The target is chorismate mutase from Streptomyces, possibly a single domain of it.

Target sequence: MSPSRQTHPAGTEPHSRIASIDSAIIDLLHQRRGAMAELADLRRAGRAPRVQLARENEVVRRYSEELGDSGTRLALLLLRDDPN

Starting antibody Fv, with the heavy chain (HC) and light chain (LC) each numbered sequentially: VH: EVQLQQSGAELVRPGASVKLSCKASGYTSTEYSIHWVKQTPVHGLEWIGAILPQLGVAVYNQKFKGKATLTADISSTTAYMELRSLTSEDSAVYFCISYDLSGTIAYWGQGTTLTVSS VL: DIVMTQSPSSLAVSAGEKVTLSCKSSQSLLDPITGENKLAWYQQKPGLSPTLLIYWASNRASGVPDRFTGSGSGTDFTLTITSVQAEDLAVYYCKQSVRKHTFGGGTKLEIK

In silico complex, binder last:
Amino acid sequence: MSPSRQTHPAGTEPHSRIASIDSAIIDLLHQRRGAMAELADLRRAGRAPRVQLARENEVVRRYSEELGDSGTRLALLLLRDDPN
Amino acid sequence: EVQLQQSGAELVRPGASVKLSCKASGYTSTEYSIHWVKQTPVHGLEWIGAILPQLGVAVYNQKFKGKATLTADISSTTAYMELRSLTSEDSAVYFCISYDLSGTIAYWGQGTTLTVSS
Amino acid sequence: DIVMTQSPSSLAVSAGEKVTLSCKSSQSLLDPITGENKLAWYQQKPGLSPTLLIYWASNRASGVPDRFTGSGSGTDFTLTITSVQAEDLAVYYCKQSVRKHTFGGGTKLEIK
């Protein structure tokens, strides 16, 4: 059984704000996965950009510089789970 | 147990470049990074940067961008640091470190002494 | 960039005494993803490479004696050594890893 959801009015209430932020993060992860799947389909059709490895390395660099070691681990997790 | 063996001491002239090596052995995980640290009496320990050997991705301290270039060769389990346009301020002991990404384990190499002298 | 400030720069104590070393950061070291304080303490004995003592502010690394205790949160951190021993002669460095990596300037501990 999923945890009970306590929804609060938006604003300064910390629990409600955290829940909203978590929902947004989850939504962005789904959107990211969808975009990566689209790129994978384009690559299979012979229309993928040639610079895939350079793009992936830039993702790791960005996350590492902005979020430190935890960002590096997050980036590696995202790249490991990307389609193809 | 991870062990890091660094290349031997270097004596070089100003303006030259040098490539230091760090050979790793004994690890079974790919979730680690190789860091490089400079040590001088004046500044103590300074972080230069880190590389993820599996991807070849490096992150640098802004102070060392343009000075240091980090690379790795997975097949030989060796990381490298090239220092360019050497000056006497580059004279130091340089350490490599195998650092797990969670930050709970760190193995240090024995250090390489670099002397830049005319 | 996050600045790490250690104090004192050096001190000398007799064996058996308690010492407290300070490390302060210019910004919070709470990891934005995990909420852990990404501060580590390293010990460097004369002529040797540094070794990890404490990770995440308060967790002792494997094999580290329990006389070493890390504490603090956010921007203020402390390494305490109870009943200092002769082999504790070293320079102690703190390091943050929240945003890239930065070492403090070190504290040299001497045993009288």
């Amino acid at each position: 059984m999923s945890p009970s959801r306590q929804t609060h009015p938006a604003g300064t209430e910390p629990h409600s704000r955290i829940a909203s932020i978590d929902s947004a993060i989850i939504d962005l992860l789904h959107q990211r996965r969808g975009a990566m799947a689209e790129l994978a389909d384009l690559r299979r059709a012979g229309r993928a950009p040639r610079v895939q490895l350079a793009r992936e390395n830039e993702v790791v660099r960005r996350y590492s510089e902005e979020l430190g070691d935890s960002g590096t681990r997050l980036a590696l997790l995202l790249l490991r789970d990307d389609p193809n | 147990e991870v062990q890091l063996q660094q290349s031997g001491a270097e004596l070089v002239r100003p303006g030259a470049s040098v490539k230091l090596s760090c050979k790793a052995s004994g690890y079974t995980s790919t979730e680690y990074s190789i860091h490089w640290v400079k040590q001088t009496p004046v500044h103590g320990l300074e972080w230069i940067g880190a590389i993820l050997p599996q991807l070849g991705v490096a992150v640098y301290n802004q102070k060392f961008k343009g000075k240091a270039t980090l690379t790795a060769d997975i097949s030989s389990t060796t990381a490298y640091m090239e220092l360019r346009s050497l000056t006497s301020e580059d004279s130091a002991v340089y350490f490599c470190i195998s650092y797990d990404l969670s930050g709970t384990i760190a193995y240090w190499g024995q250090g390489t002494t670099l002397t830049v002298s005319s | 960039d996050i600045v790490m400030t250690q104090s004192p720069s050096s001190l000398a104590v007799s064996a058996g005494e308690k010492v407290t070393l300070s490390c302060k950061s210019s910004q919070s070291l709470l990891d934005p993803i995990t909420g852990e304080n990404k501060l580590a303490w390293y010990q460097q004995k004369p002529g040797l490479s540094p070794t990890l003592l404490i990770y995440w502010a308060s967790n002792r690394a494997s094999g580290v004696p329990d006389r070493f205790t890390g504490s603090g949160s956010g921007t203020d951190f402390t390494l305490t050594i109870t009943s200092v021993q002769a082999e504790d002669l070293a320079v102690y460095y703190c390091k943050q890893s929240v945003r890239k990596h930065t070492f403090g300037g070190g504290t040299k501990l001497e045993i009288k």

All structures here are models, and the effects on binding are estimates from them, untested by experiment.

## Variant 1

Q: Would you keep or drop a variant that changes HC leucine 101 to arginine, in CDR-H3?

A: Drop it; predicted binding suffers, so the starting design remains the baseline. A long, positive side chain replaces a hydrophobic one, but neither design has a reliable placement on the target, so contacts cannot explain the loss.

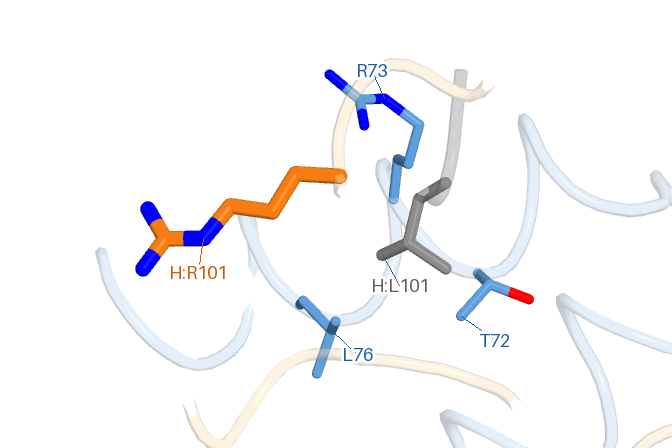
HC leucine 101 to arginine is shown with target Thr72, Arg73 and Leu76, the old side chain in gray, the new in orange and target residues in blue. Throughout, dashed lines are the polar contacts of just the one model drawn; the text goes by what most predictions agree on, which may be fewer bonds.

## Variant 2

Q: Claim: changing HC valine 57 to asparagine, in CDR-H2, gives a better predicted binder than the baseline. Agree or disagree?

A: Disagree; it is predicted to bind worse and is set aside. Asparagine offers hydrogen bonds where valine offers a nonpolar surface. Both models are too uncertain to show whether that difference is responsible.

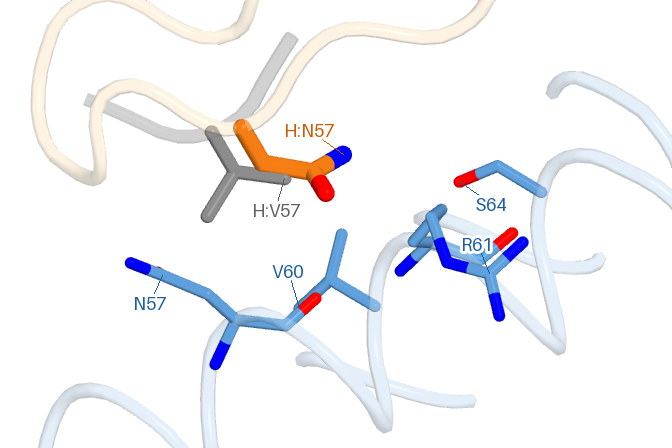
HC valine 57 to asparagine is shown with target Asn57, Val60, Arg61 and Ser64.

## Variant 3

Q: Is there any binding benefit from HC tyrosine 99 to asparagine, in CDR-H3?

A: No benefit and no harm is predicted, and the baseline stays. The tyrosine's placement is uncertain, and the smaller asparagine makes no consistent contact with the target. The aromatic ring may be contributing little here.

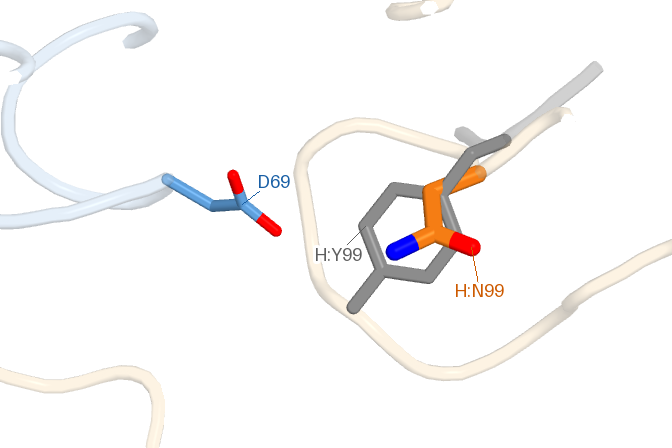
HC tyrosine 99 to asparagine is shown with target Asp69.

## Variant 4

Q: A variant combines HC serine 102 to asparagine (CDR-H3), LC isoleucine 33 to leucine (CDR-L1) and LC serine 97 to asparagine (CDR-L3). Keep it or drop it?

A: Either way; predicted binding hardly shifts, so the baseline is retained. These substitutions are mild, with polar replacing polar and hydrophobic replacing hydrophobic. The binding arrangement remains unresolved, and individual effects could be small or could cancel.

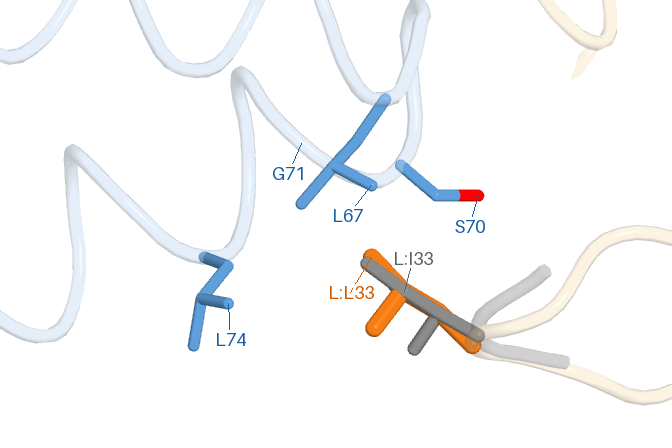
LC isoleucine 33 to leucine is shown with target Leu67, Ser70, Gly71 and Leu74.

## Variant 5

Q: Claim: HC leucine 101 to valine improves on the baseline's predicted binding. Agree or disagree?

A: Disagree; modeled binding is weaker, and leucine stays. Valine is still hydrophobic, but shorter. Since arginine also fares worse, this CDR-H3 position may depend on leucine's shape as well as its nonpolar character, though no dependable contacts confirm that.

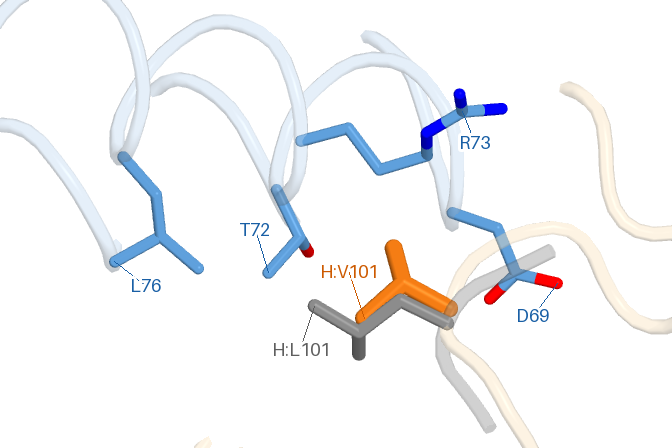
HC leucine 101 to valine is shown with target Asp69, Thr72, Arg73 and Leu76.

## Variant 6

Q: Does binding gain anything from HC valine 57 to glycine together with LC serine 97 to lysine?

A: Nothing. The pair is a predicted liability and is discarded. Glycine removes a side chain from CDR-H2 and frees its backbone, while lysine adds charge to CDR-L3. Docking is uncertain before and after, and neither substitution can be blamed alone.

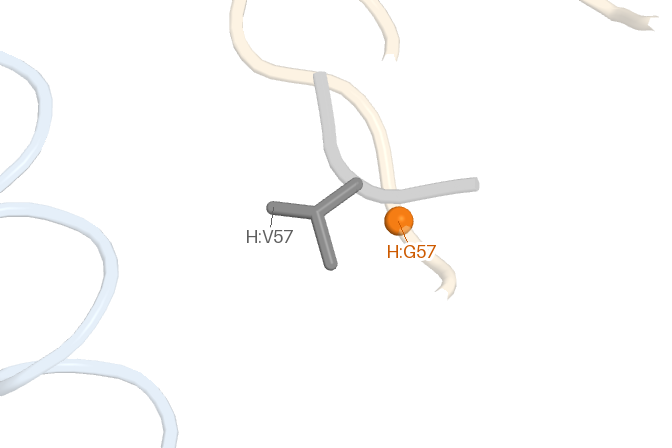
HC valine 57 to glycine is shown with the old binder laid onto the new pose and no target residue near enough to draw.

## Variant 7

Q: Would you keep a variant with HC alanine 58 to glutamine (CDR-H2), HC leucine 101 to tyrosine (CDR-H3) and LC aspartate 31 to asparagine (CDR-L1)?

A: Drop it; binding is expected to suffer. The HC side chains grow and the LC loses a negative charge. The result fits a preference for leucine at HC 101, but the substitutions come together and the models give no trustworthy contacts to separate them.

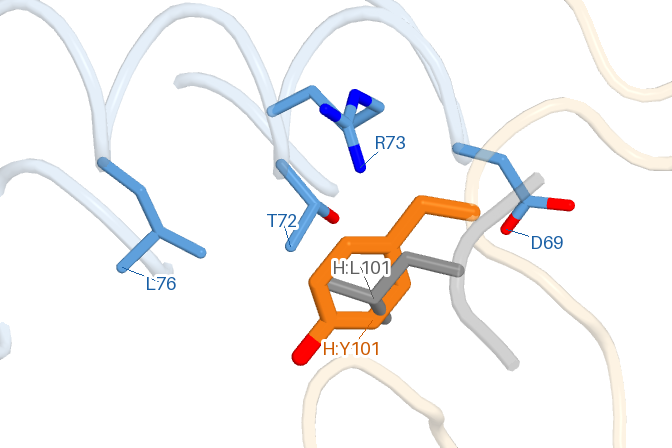
HC leucine 101 to tyrosine is shown with target Asp69, Thr72, Arg73 and Leu76.

## Variant 8

Q: Claim: LC valine 98 to leucine, in CDR-L3, makes a stronger predicted binder. Agree or disagree?

A: Disagree; the prediction is worse, so valine stays. Leucine adds just one carbon and moves the branch point away from the backbone. With neither design convincingly docked, the cause is unknown.

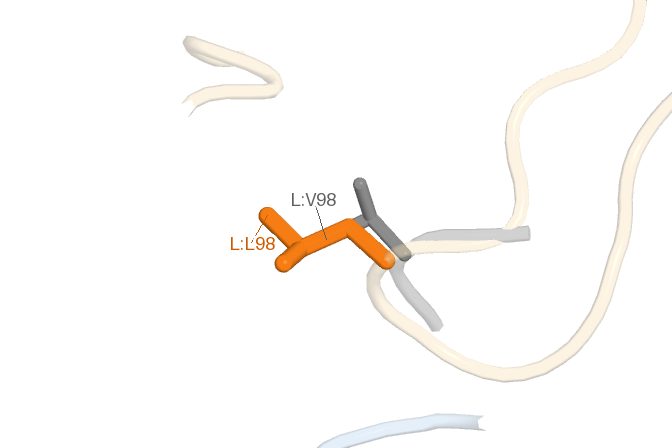
LC valine 98 to leucine is shown with no target residue near enough to draw.

## Variant 9

Q: Is there any binding benefit from combining HC leucine 52 to methionine, HC leucine 55 to serine and HC serine 102 to tyrosine?

A: None; the combination is modeled as a liability and is left behind. CDR-H2 exchanges its branched leucines for a flexible side chain and a small polar one, while CDR-H3 gains a bulky ring. The interface is too poorly defined to show which matters.

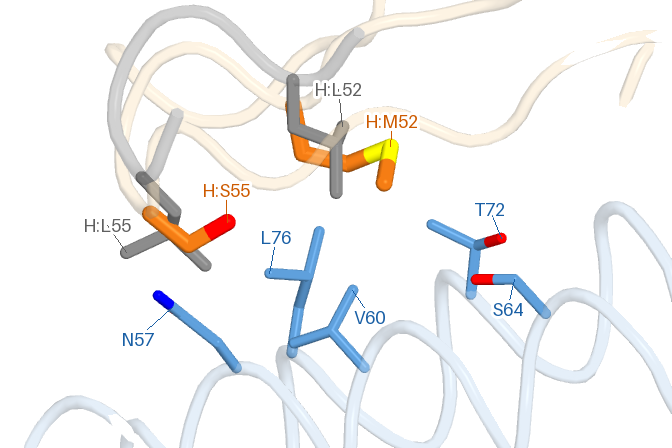
HC leucine 52 to methionine and HC leucine 55 to serine are shown with target Asn57, Val60, Ser64, Thr72 and Leu76.

## Variant 10

Q: Would you keep or drop LC aspartate 31 to asparagine on its own?

A: Drop it; predicted binding falls, leaving the starting design as the baseline. Asparagine is nearly the same size but neutral, which suggests that the carboxylate is useful in CDR-L1, although these uncertain models identify no partner. This substitution may also account for some of variant 7's loss.

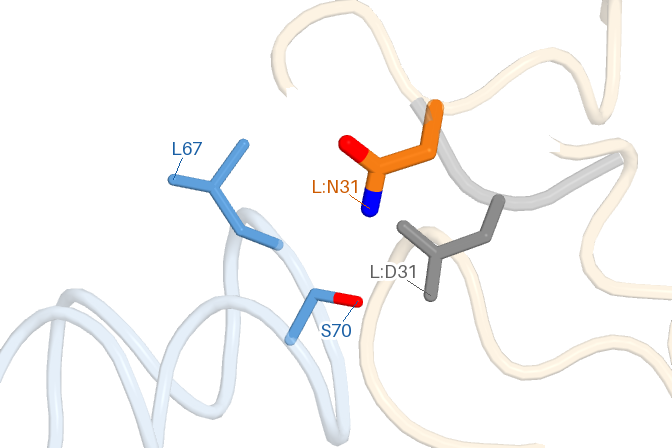
LC aspartate 31 to asparagine is shown with target Leu67 and Ser70.

## Variant 11

Q: Claim: HC glutamate 31 to lysine and HC serine 33 to lysine (both CDR-H1), plus HC serine 102 to aspartate (CDR-H3), give a better predicted binder. Agree or disagree?

A: Agree; it is predicted to bind better and becomes the baseline. A defined interface replaces the uncertain one. HC Lys33 forms a salt bridge with target Asp69, and both hydrogen-bonds to and rests against target Thr72. HC Asp102 pairs with target Arg73, while HC Lys31 only grazes target Leu76.

Matching the opposite charges on this target helix plausibly anchors the antibody, though no substitution is tested alone.

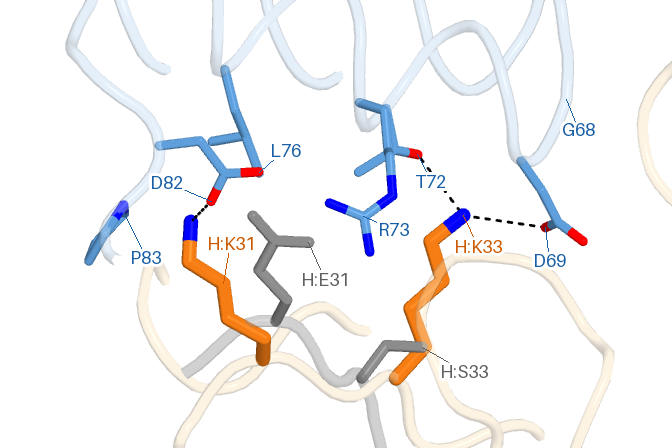
HC glutamate 31 to lysine and HC serine 33 to lysine are shown with target residues including Asp69, Thr72, Arg73 and Leu76.

## Variant 12

Q: Is there any binding benefit from HC lysine 31 to methionine, HC leucine 101 to aspartate and HC aspartate 102 to tryptophan together?

A: None. They are a predicted liability, and variant 11 remains the baseline. There, HC Leu101 lies against target Arg73, HC Asp102 makes a salt bridge with it, and HC Lys31 brushes target Leu76. After the substitutions, the antibody no longer docks reliably.

Tryptophan cannot supply the salt bridge, and moving the negative charge to HC 101 sacrifices leucine's nonpolar surface. Either could contribute, as could the methionine.

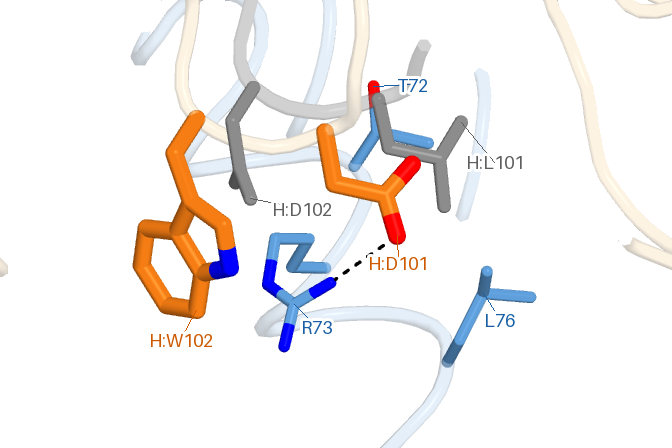
HC leucine 101 to aspartate and HC aspartate 102 to tryptophan are shown with target Thr72, Arg73 and Leu76.

## Variant 13

Q: Would you keep or drop LC lysine 100 to histidine, in CDR-L3?

A: Keep it; predicted binding improves, making this the baseline. Lysine lies against target Glu65 without forming a salt bridge, whereas histidine keeps that contact and adds a hydrogen bond. Neighboring LC Arg99 gains a salt bridge with target Glu65 and a hydrogen bond to its backbone. HC Leu101 also settles against target Thr72.

The compact ring may suit this spot and let the adjacent arginine do the charge pairing.

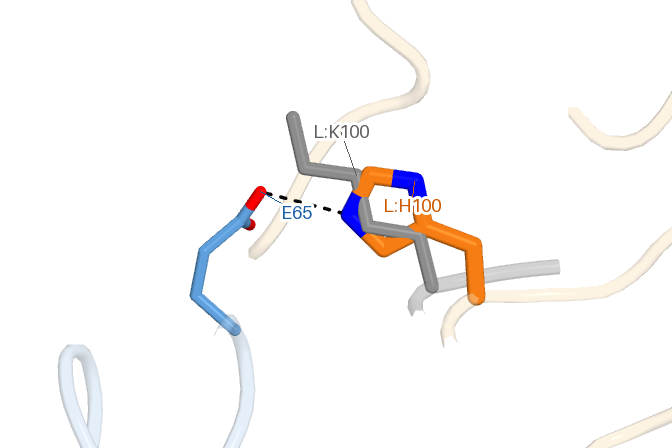
LC lysine 100 to histidine is shown with target Glu65.

## Variant 14

Q: Claim: HC leucine 55 to arginine, in CDR-H2, beats the baseline's predicted binding. Agree or disagree?

A: Agree; modeled binding is stronger, and the arginine is carried forward. The leucine touches target Val60 and hydrogen-bonds to target Asn57 through backbone. Arginine instead reaches target Glu56 for a salt bridge, while hydrogen-bonding to and lying along target Asn57.

These polar interactions apparently outweigh both the lost Val60 contact and HC Val59's separation from target Glu65.

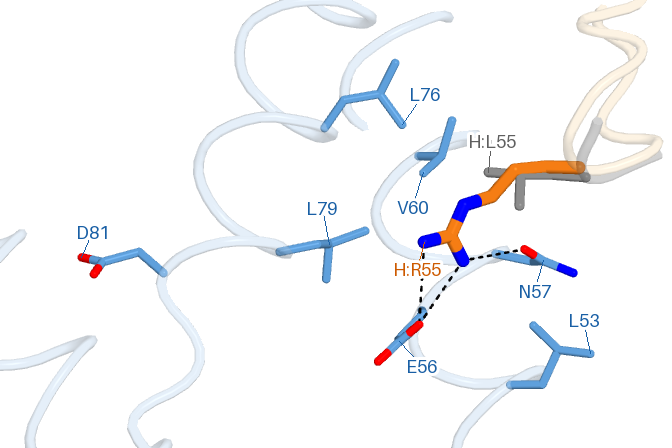
HC leucine 55 to arginine is shown with target residues including Leu53, Glu56, Asn57 and Val60.

## Variant 15

Q: Does binding benefit from HC tyrosine 99 to isoleucine with HC glycine 103 to asparagine, both in CDR-H3?

A: Yes, a benefit is predicted, and both enter the baseline. The tyrosine only skims target Asp69, and isoleucine has no lasting target contact. Glycine has none either, but asparagine fits against Asp69 and hydrogen-bonds to it. HC Val59 also regains contact with target Glu65.

The amide is a natural partner for a carboxylate and may explain the gain, but an indirect effect of isoleucine cannot be excluded.

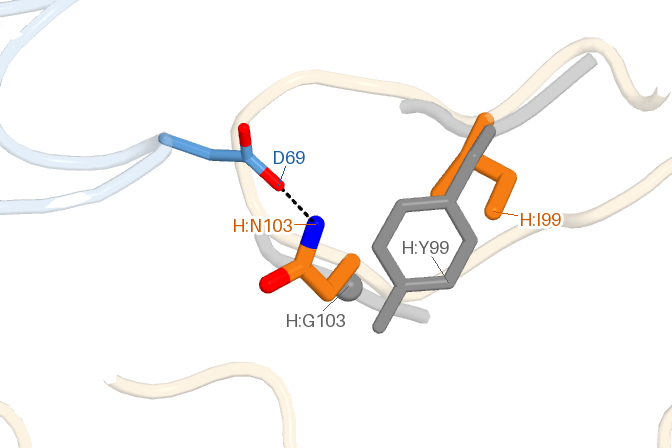
HC glycine 103 to asparagine and HC tyrosine 99 to isoleucine are shown with target Asp69.

## Variant 16

Q: Would you keep or drop HC arginine 55 to serine combined with HC valine 57 to alanine?

A: Drop it; predicted binding suffers. Serine loses arginine's salt bridge with target Glu56 and its close fit against target Asn57, leaving a backbone hydrogen bond to Asn57. HC Val57 nestles against target Asn57, Val60 and Arg61, whereas alanine reaches only Val60.

Both smaller side chains give up contact with this helix, so both may contribute to the loss.

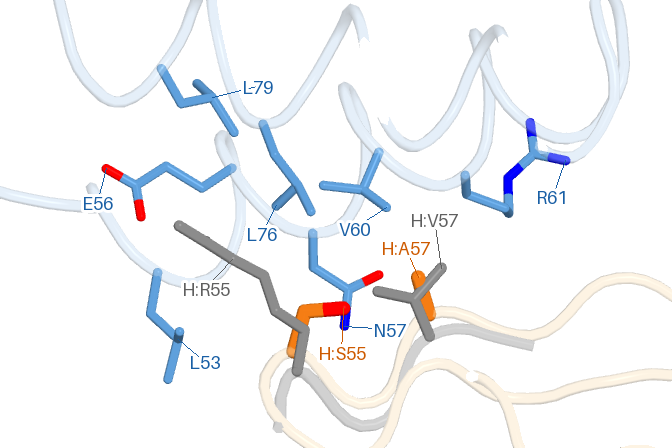
HC arginine 55 to serine and HC valine 57 to alanine are shown with target residues including Glu56, Asn57, Val60 and Arg61.

## What the predictions favor

The best design overall is variant 15, predicted to bind far better than the start, with moderate confidence in its interface. It carries the substitutions from variants 11, 13, 14 and 15.

Final sequence: VH: EVQLQQSGAELVRPGASVKLSCKASGYTSTKYKIHWVKQTPVHGLEWIGAILPQRGVAVYNQKFKGKATLTADISSTTAYMELRSLTSEDSAVYFCISIDLDNTIAYWGQGTTLTVSS VL: DIVMTQSPSSLAVSAGEKVTLSCKSSQSLLDPITGENKLAWYQQKPGLSPTLLIYWASNRASGVPDRFTGSGSGTDFTLTITSVQAEDLAVYYCKQSVRHHTFGGGTKLEIK

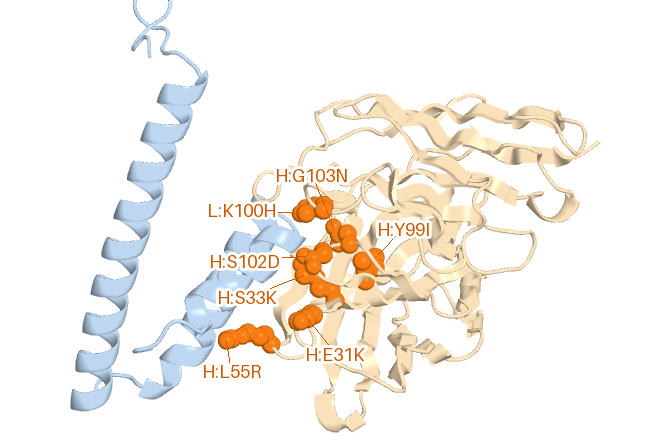
The whole final complex is shown with the target in pale blue, the binder in pale orange and side chains that differ from the start as orange spheres.

The predictions favor complementary charges along the target's helices: HC Lys33 for target Asp69, HC Asp102 for target Arg73, HC Arg55 for target Glu56 and LC Arg99 for target Glu65. Hydrogen-bonding side chains reinforce these, with HC Asn103 and LC His101 at target Asp69, LC His100 at target Glu65, and LC Asp31 and Lys38 at target Ser70.

Nonpolar side chains complete the fit. HC Leu101 covers target Thr72 and Arg73, HC Leu52 meets target Leu76, and HC Val57 and Val59 lie along the target helix from Asn57 to Glu65. LC Pro32 and Ile33 meet target Leu67, with Ile33 also reaching target Leu74.

The models argue against replacing HC Leu101, HC Val57 or LC Val98 with the alternatives tried, and against neutralizing LC Asp31. With less certainty, since the evidence comes from combined substitutions, they also disfavor serine at HC 55 and bulky aromatics at HC 102.